# Binding a strand edge on a Leeuwenhoekiella DUF922 protein

This site on a DUF922 domain-containing protein from Leeuwenhoekiella poses a mixed chemical problem. Its strands offer backbone groups for hydrogen bonding, while the surrounding surface mingles aromatic rings with charged side chains. A binder must fit against all of these and compensate any polar group it takes out of water. All structures and binding effects here are computed predictions, not measurements.

Target sequence: MKRTVLLLCCLCLLAGLQRKSARMPWRSGHTLRWSDFQALPDEHSGFSASANTGISHRYTISKAGVLDPSKSIIKANFYPKLSWYKPELIDEFTLKHEQTHFDISEVHARMFRKAVAEFRFTRNSKAEIQKIYKKIESSRRNMQQQFDAETEHSVNREAERRWEFNVEALLRKYRHWAD

Starting minibinder, 63 residues: MSRRRRERLESQLLPETGEPFEVLELEIDFAQARLPNGRRVVIFYQYDEDDDSIDITNVTYGR

Computed backbone of the complex, before any changes:
């Protein structure tokens, strides 16, 4: 019985390891690797790579119907099974470009954590949190688009360096709302 | 349990576009889904077990 239970637990752990790439939360000091991009590339796309990132959130509403900010969980995530690259078209700057996309998502996750911490939620908490989320997401989408436009999808190296610097500065600006 | 959650999620339409979708992989607070044009997306949601209801909170698109 004890050996059987131990073997079953080991199998569960191995199965869990095989499935852990469904999402990767942003972490300070951790950078993406091309091995993290697991989707088949879109051969009809002209892009050399595509990082799929976004902000997930989970919240708790009390019996009084009011959101509890202290139990809010907000993460910027990378999605390996929806992210791809074309090995023949990438270079050493391409991965940094995709990392900057992920960093922009973390900036907005921090902005979202700040907004939730500062908002006085009411019994309309579901509508209130959704309105905040939509505003943050609109800002994130706009910045992601501007980043790609100004860098010409990683072709403009001077714009790339400027954006890397600016995004790092934004991460520092919002450092108190890091996980 | 995940079959009921999947059925509740798939019975909805995307909030901003009105498109139907097919759930490919279901997780506790998100799903990977396919749109009618074949594009894959991440759907974020909250499941209320007491009400057996789902709120879709966001959809993100790859390139």
């Amino acid at each position: 019985m004890k050996r059987t239970v131990l073997l079953l637990c080991c199998l569960c752990l191995l199965a869990g390891l095989q499935r852990k790439s469904a999402r990767m939360p942003w972490r300070s000091g951790h950078t993406l690797r091309w091995s993290d991009f697991q989707a088949l590339p879109d051969e009809h796309s002209g892009f050399s790579a595509s990082a799929n990132t976004g902000i997930s959130h989970r919240y708790t509403i009390s019996k009084a119907g009011v959101l509890d900010p202290s139990k809010s969980i907000i993460k910027a995530n990378f999605y390996p099974k929806l992210s791809w690259y074309k090995p023949e078209l990438i270079d050493e700057f391409t991965l940094k470009h995709e990392q900057t996309h992920f960093d922009i998502s973390e900036v907005h996750a921090r902005m979202f954590r700040k907004a939730v911490a500062e908002f006085r939620f009411t019994r309309n908490s579901k509508a209130e949190i959704q309105k905040i989320y939509k505003k943050i997401e609109s800002s994130r989408r706009n910045m992601q688009q501007q980043f790609d436009a100004e860098t010409e999808h990683s072709v403009n190296r001077e714009a790339e360096r400027r954006w890397e610097f600016n995004v790092e500065a934004l991460l520092r600006k919002y450092r108190h709302w890091a996980d | 349990m995940s079959r009921r959650r999947r059925e509740r999620l798939e019975s909805q339409l995307l909030p901003e576009t009105g498109e139907p979708f097919e759930v490919l992989e279901l997780e506790i607070d998100f799903a990977q889904a396919r749109l009618p044009n074949g594009r894959r997306v991440v759907i974020f949601y909250q499941y209320d077990e007491d009400d057996d209801s789902i709120d879709i909170t966001n959809v993100t698109y790859g390139r």

Each variant is made from, and compared with, the template, meaning the best design so far. Substituted residues always belong to the binder.

## 1. Isoleucine in place of Asp29

Asp29, in a binder loop, forms salt bridges with the target's Arg23 and Arg58. Isoleucine here is predicted to leave the binder holding the target far less tightly. No reliable bound arrangement emerges, plausibly because a hydrocarbon side chain offers the arginines no countercharge.

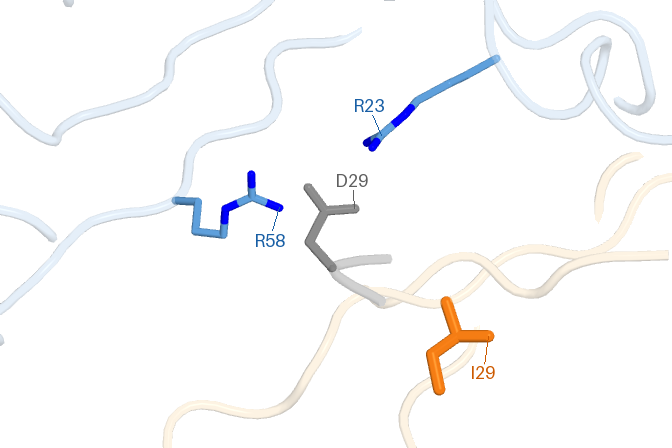
Isoleucine (orange) in place of Asp29 (gray), laid onto the template's pose, with target Arg23 and Arg58 in blue. The close-ups each come from a single predicted structure, whose polar contacts are dashed; the discussion ignores those that don't recur across predictions.

## 2. Aspartate in place of Val59

The change is to a valine in the binder's fourth strand that has no consistent target contact. Predicted effect on the binder's hold: far looser. The complex cannot be modeled with confidence, and the contacts do not explain why. Aspartate suits strands poorly and may unsettle this one.

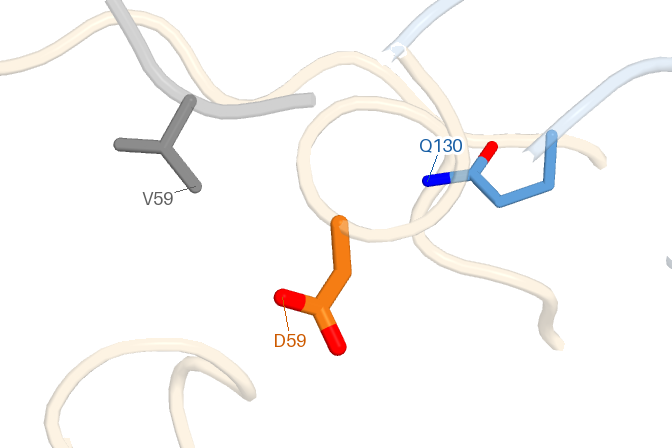
Aspartate in place of Val59, laid onto the template's pose, near target Gln130.

## 3. Valine in place of Asp29, tryptophan in place of Phe44

Asp29 pairs with two target arginines, while Phe44, in the third strand, rests against target Ile55, Ser56 and Tyr79. Computed affinity following both substitutions turns out far lower, with no dependable binding geometry. Losing the charge at position 29 could suffice, as in variant 1, so tryptophan's own effect is unknown.

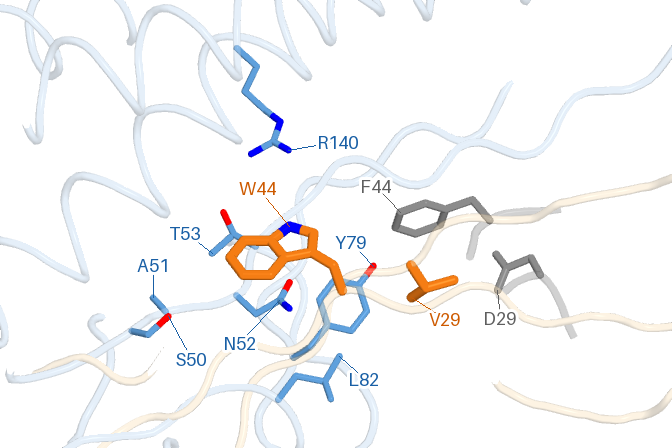
The variant with tryptophan in place of Phe44 and valine in place of Asp29, laid onto the template's pose, with target residues including Asn52, Tyr79 and Leu82.

## 4. Tyrosine in place of Thr57

Thr57, in the fourth strand, lies against target Tyr133. Tyrosine here is expected to leave the binder attached far less tightly. Its placement on the target becomes uncertain, perhaps because the large ring keeps the strand from approaching closely.

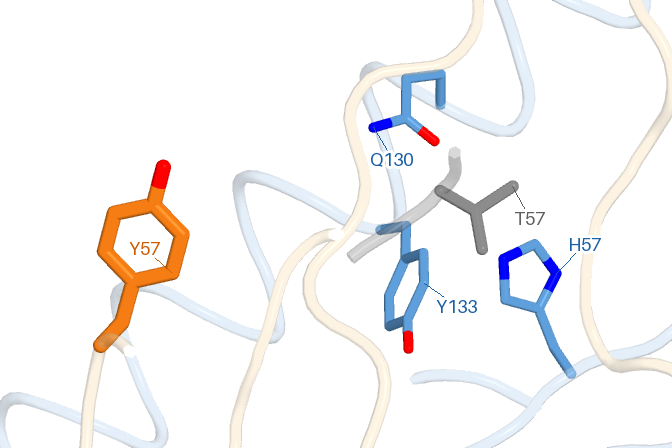
Tyrosine in place of Thr57, laid onto the template's pose, beside target His57, Gln130 and Tyr133.

## 5. Glutamate in place of Ile28, glycine in place of Asn58

The changes affect loop residue Ile28, which grazes target Arg58, and fourth-strand Asn58, which touches and hydrogen-bonds to target Tyr133. Predicted effect on the hold: tighter. Both substitutions enter the template.

Glu28 finds no lasting partner, and Gly58 only brushes target Tyr133. Elsewhere, binder Thr57 gains a backbone hydrogen bond to target His57 and binder Thr60 meets target Gly54, while binder Gln46 loses its bond to the His57 backbone. Glycine may let the strand settle closer, but neither substitution can be credited alone.

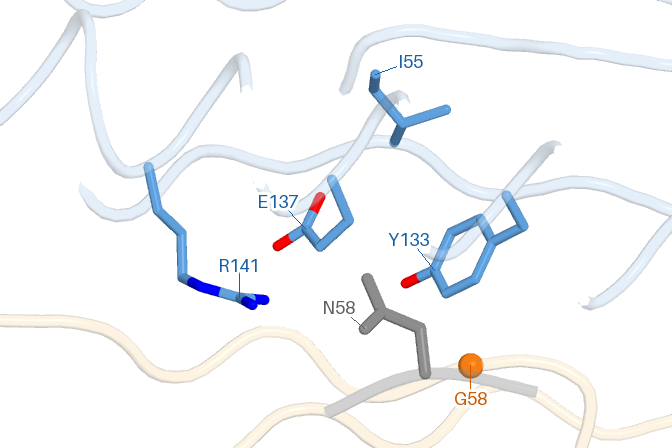
Glycine in place of Asn58, with target Ile55, Tyr133, Glu137 and Arg141.

## 6. Tryptophan in place of Gln32

Gln32, in the second strand, contacts target Leu82. Modeled affinity with tryptophan turns out about the same, and the template keeps glutamine. The ring reaches target Ala22 and Lys81 as well as Leu82, suggesting that extra coverage here adds little.

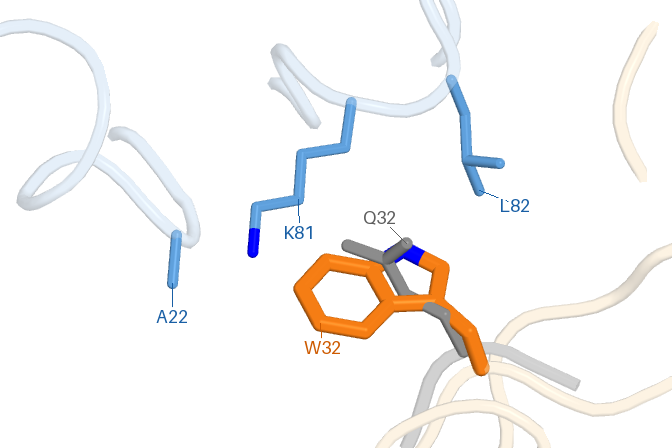
Tryptophan in place of Gln32, with target Ala22, Lys81 and Leu82.

## 7. Leucine in place of Gln46

Gln46, in the third strand, lies against target Arg58 and hydrogen-bonds to the backbone of target Tyr59. Leucine is predicted to leave the binder gripping far less tightly, and no convincing complex results. It is similar in size to glutamine, so lost polarity is the likelier cause.

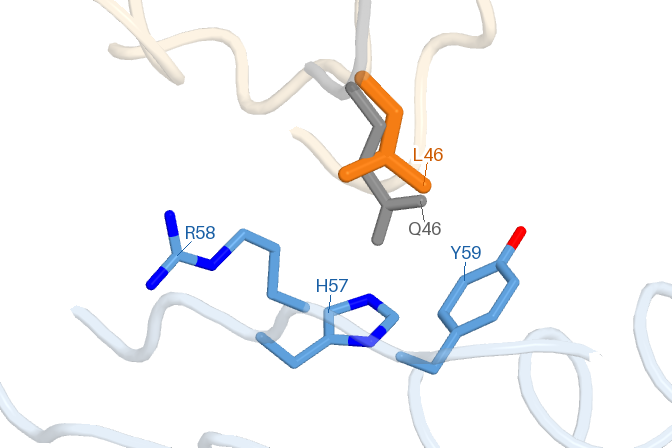
Leucine in place of Gln46, with target His57, Arg58 and Tyr59.

## 8. Lysine in place of Glu16

The change reverses the charge of a loop residue that touches target Lys134. Computed effect on the hold: looser.

Lys16 keeps no regular target contact, as might follow from repulsion between two lysines. Binder Asp55 also loses a hydrogen bond to target Tyr59. New contacts from binder Glu25 and Gln32 to target Lys81 and Ala22, respectively, apparently do not compensate.

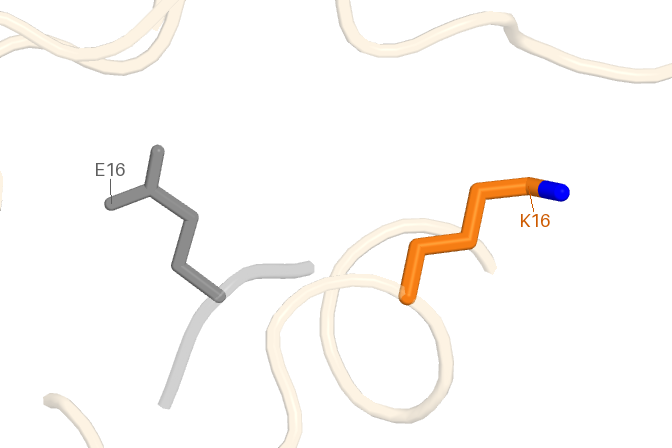
Lysine in place of Glu16, with the template laid onto the new pose and no target residue near enough to draw.

## 9. Arginine in place of Glu16, valine in place of Gln46

Glu16 meets target Lys134, and Gln46 engages target Arg58 and the Tyr59 backbone. Predicted affinity following this pair turns out far lower, and the binder has no trustworthy placement. The pair probably combines the liabilities of variants 7 and 8, in unknown proportions.

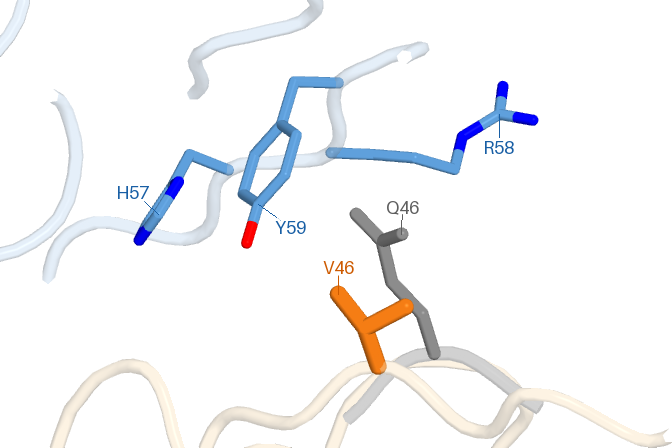
Valine in place of Gln46, with target His57, Arg58 and Tyr59.

## 10. Tryptophan in place of Glu25

Glu25, in the first strand, forms a salt bridge with target Lys81. In the model, tryptophan leaves the binder less tightly bound. The ring only skims target Ala22 and Lys81, and binder Thr60 and Arg63 lose contact with target Gly54 and Phe47, respectively. A glancing aromatic contact seems a poor exchange for a charge pair.

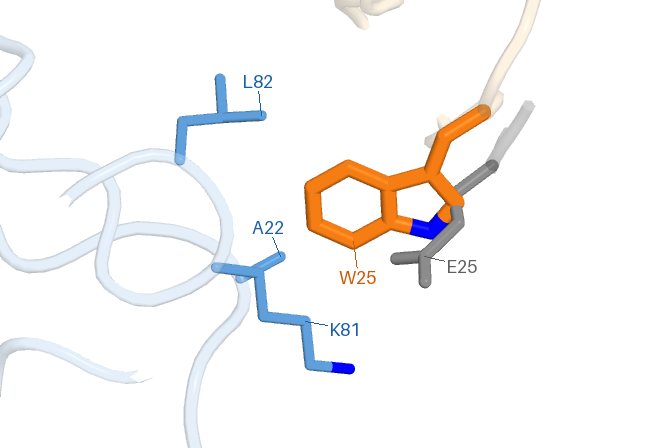
Tryptophan in place of Glu25, with target Ala22, Lys81 and Leu82.

## 11. Leucine in place of Gly62

The change adds a side chain to the terminal loop, where Gly62 scarcely reaches target Asn52. Predicted effect on the hold: tighter. Leu62 joins the template.

Leucine nestles against target Asn52 and Leu82, which may anchor the tail. Binder Arg63 gains hydrogen bonds to target Ser50 and the Ala51 backbone, and binder Thr60 gains one to target Glu137. Binder Arg40, Val42 and Thr60 each give up some packing.

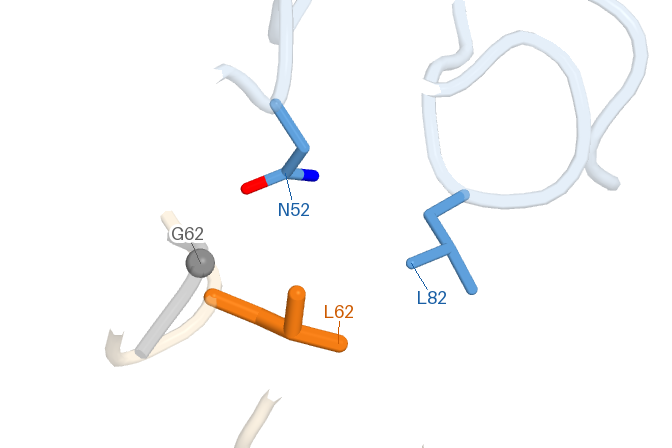
Leucine in place of Gly62, with target Asn52 and Leu82.

## 12. Tyrosine in place of Gln46, asparagine in place of Thr57

Gln46 contacts target Arg58 and Tyr59. Thr57 touches target His57 and Tyr59 and hydrogen-bonds to His57, partly through its own backbone. Computed affinity after both substitutions turns out far lower.

Tyr46 has no stable contact, and Asn57 retains only a bond to the target His57 backbone. Binder Asp55, Thr60 and Arg63 each lose a hydrogen bond, suggesting a disturbance along the fourth strand and tail.

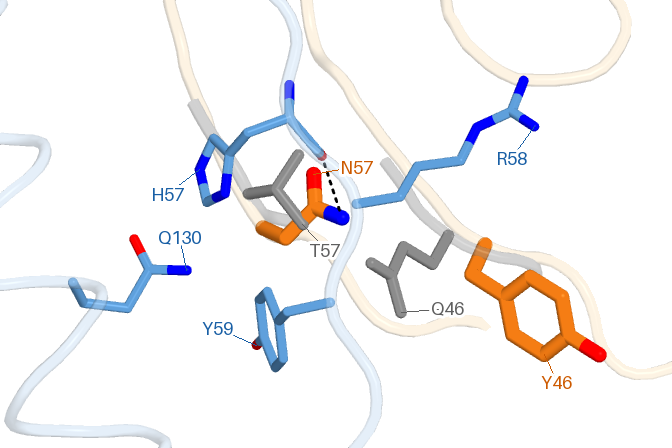
Asparagine in place of Thr57 and tyrosine in place of Gln46, with target His57, Arg58, Tyr59 and Gln130.

## 13. Tyrosine in place of Gln46

Here only Gln46, the partner of target Arg58 and Tyr59, changes. Tyrosine is expected to leave the binder holding less tightly.

The ring again finds no steady partner. Binder Thr57 loses its bond to the target His57 backbone and its contact with Tyr59, and binder Arg63 loses its backbone bond to target Ser50. Tyrosine may be too bulky here. The larger drop in variant 12 implies that Asn57 adds a cost, at least alongside Tyr46.

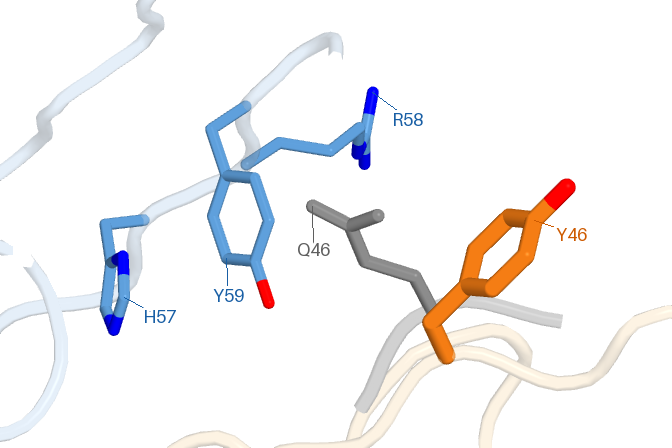
Tyrosine in place of Gln46, with target His57, Arg58 and Tyr59.

## 14. Phenylalanine in place of Asp55, glycine in place of Arg63

The changes remove fourth-strand Asp55, which hydrogen-bonds to target Tyr59, and terminal Arg63. That arginine forms salt bridges with target Glu98 and Asp148 and contacts target Phe47, Ser50, Ala51, Asn52 and His101. Modeled effect on the hold: far looser.

Phe55 rests on target Tyr59, while Gly63 keeps just a backbone bond to target Asn52. Loss of the arginine's network is the likelier cause, though this variant does not isolate it.

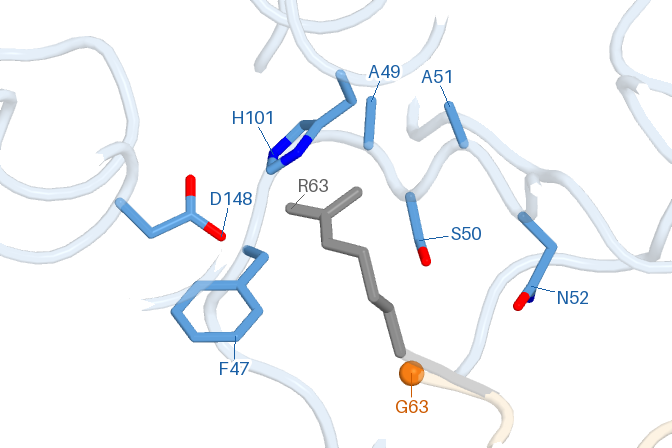
Glycine in place of Arg63, with target residues including Phe47, Ser50, Asn52, His101 and Asp148.

## 15. Aspartate in place of Phe44

Phe44 sets its ring against target Ile55, Ser56 and Tyr79. Predicted affinity with aspartate turns out far higher, and Asp44 is carried forward.

Aspartate still touches target Ser56 and forms a salt bridge with target Arg23. Binder Glu16 gains a salt bridge to target Lys134, and binder Val42 returns to target Tyr79, although binder Thr60 and Arg63 each lose a hydrogen bond. A small countercharge for Arg23 appears to suit this spot better than aromatic bulk, so existing hydrophobic contacts need not mark a hydrophobic preference.

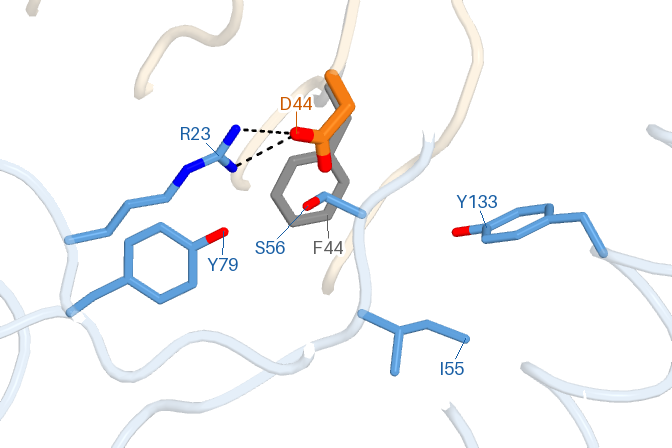
Aspartate in place of Phe44, with target Arg23, Ile55, Ser56, Tyr79 and Tyr133.

## 16. Aspartate in place of Gln46

Gln46 still touches target Arg58 and Tyr59 and bonds to the latter's backbone. Aspartate is predicted to leave the binder bound about as tightly, so glutamine stays. Asp46 forms a salt bridge with target Arg58, which may offset the Tyr59 contacts lost here and at binder Thr57. Leucine, valine and tyrosine cannot offer that trade.

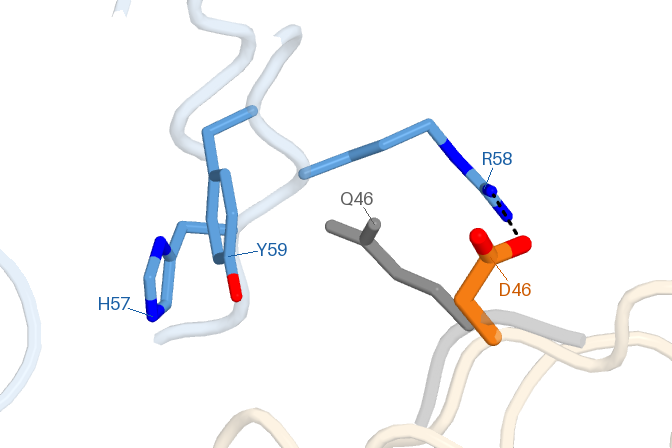
Aspartate in place of Gln46, with target His57, Arg58 and Tyr59.

## 17. Leucine in place of Asp55

The change removes a carboxylate that hydrogen-bonds to target Tyr59 and pairs with target Lys126. Computed effect on the hold: neither appreciably tighter nor looser. The template is retained. Leucine lies against both residues, so nonpolar contact may stand in for the polar bonds.

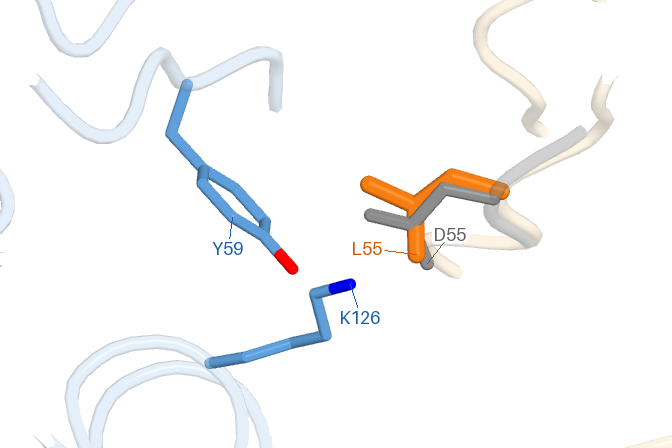
Leucine in place of Asp55, with target Tyr59 and Lys126.

## 18. Glutamate in place of Asp55

This substitution lengthens the acid that engages target Tyr59 and Lys126. Modeled affinity turns out essentially unchanged, and Asp55 stays. Glutamate preserves both polar interactions and adds packing against Tyr59, which binder Thr57 loses. The position seems tolerant of different lengths and polarities.

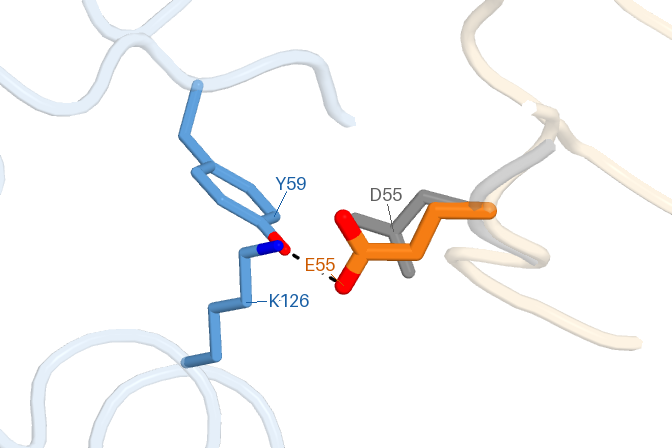
Glutamate in place of Asp55, with target Tyr59 and Lys126.

## The best design and what the target favors

Variant 15 ranks best, with predicted binding far stronger than the start's. It carries Glu28, Asp44, Gly58 and Leu62, and its interface is modeled with confidence.

Final sequence: MSRRRRERLESQLLPETGEPFEVLELEEDFAQARLPNGRRVVIDYQYDEDDDSIDITGVTYLR

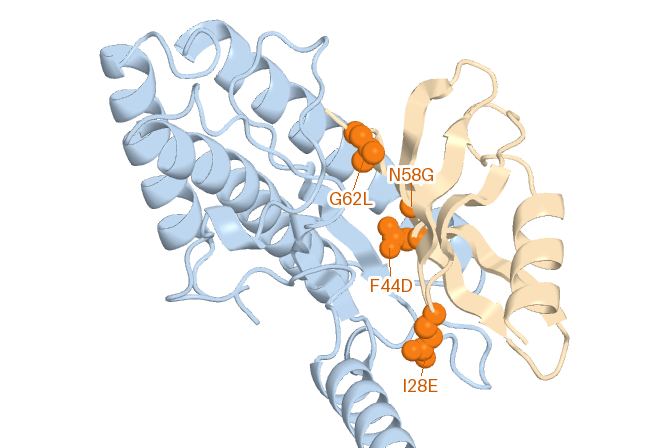
The whole final complex, with the target pale blue, the binder pale orange and side chains that differ from the start as orange spheres.

The predictions favor acidic binder residues facing the target's positive charges: Asp29 and Asp44 at target Arg23, and Glu16 at target Lys134. Binder position 46 favors a modestly sized polar side chain, glutamine or aspartate. Along the fourth strand, Thr57 and Val59 supply backbone hydrogen bonds, and Gly58 is supported only together with Glu28. At the tail, the models favor hydrophobic Leu62 against target Asn52 and Leu82, and probably positive Arg63 at target Glu98 and Asp148. Binder positions 32 and 55 allow some latitude.

The predictions argue against nonpolar replacements at binder positions 29 and 46, positive charge at 16, aspartate at 59, and large aromatic rings at 25, 44, 46 and 57. At this site, they favor matched charges and close backbone contact over added bulk.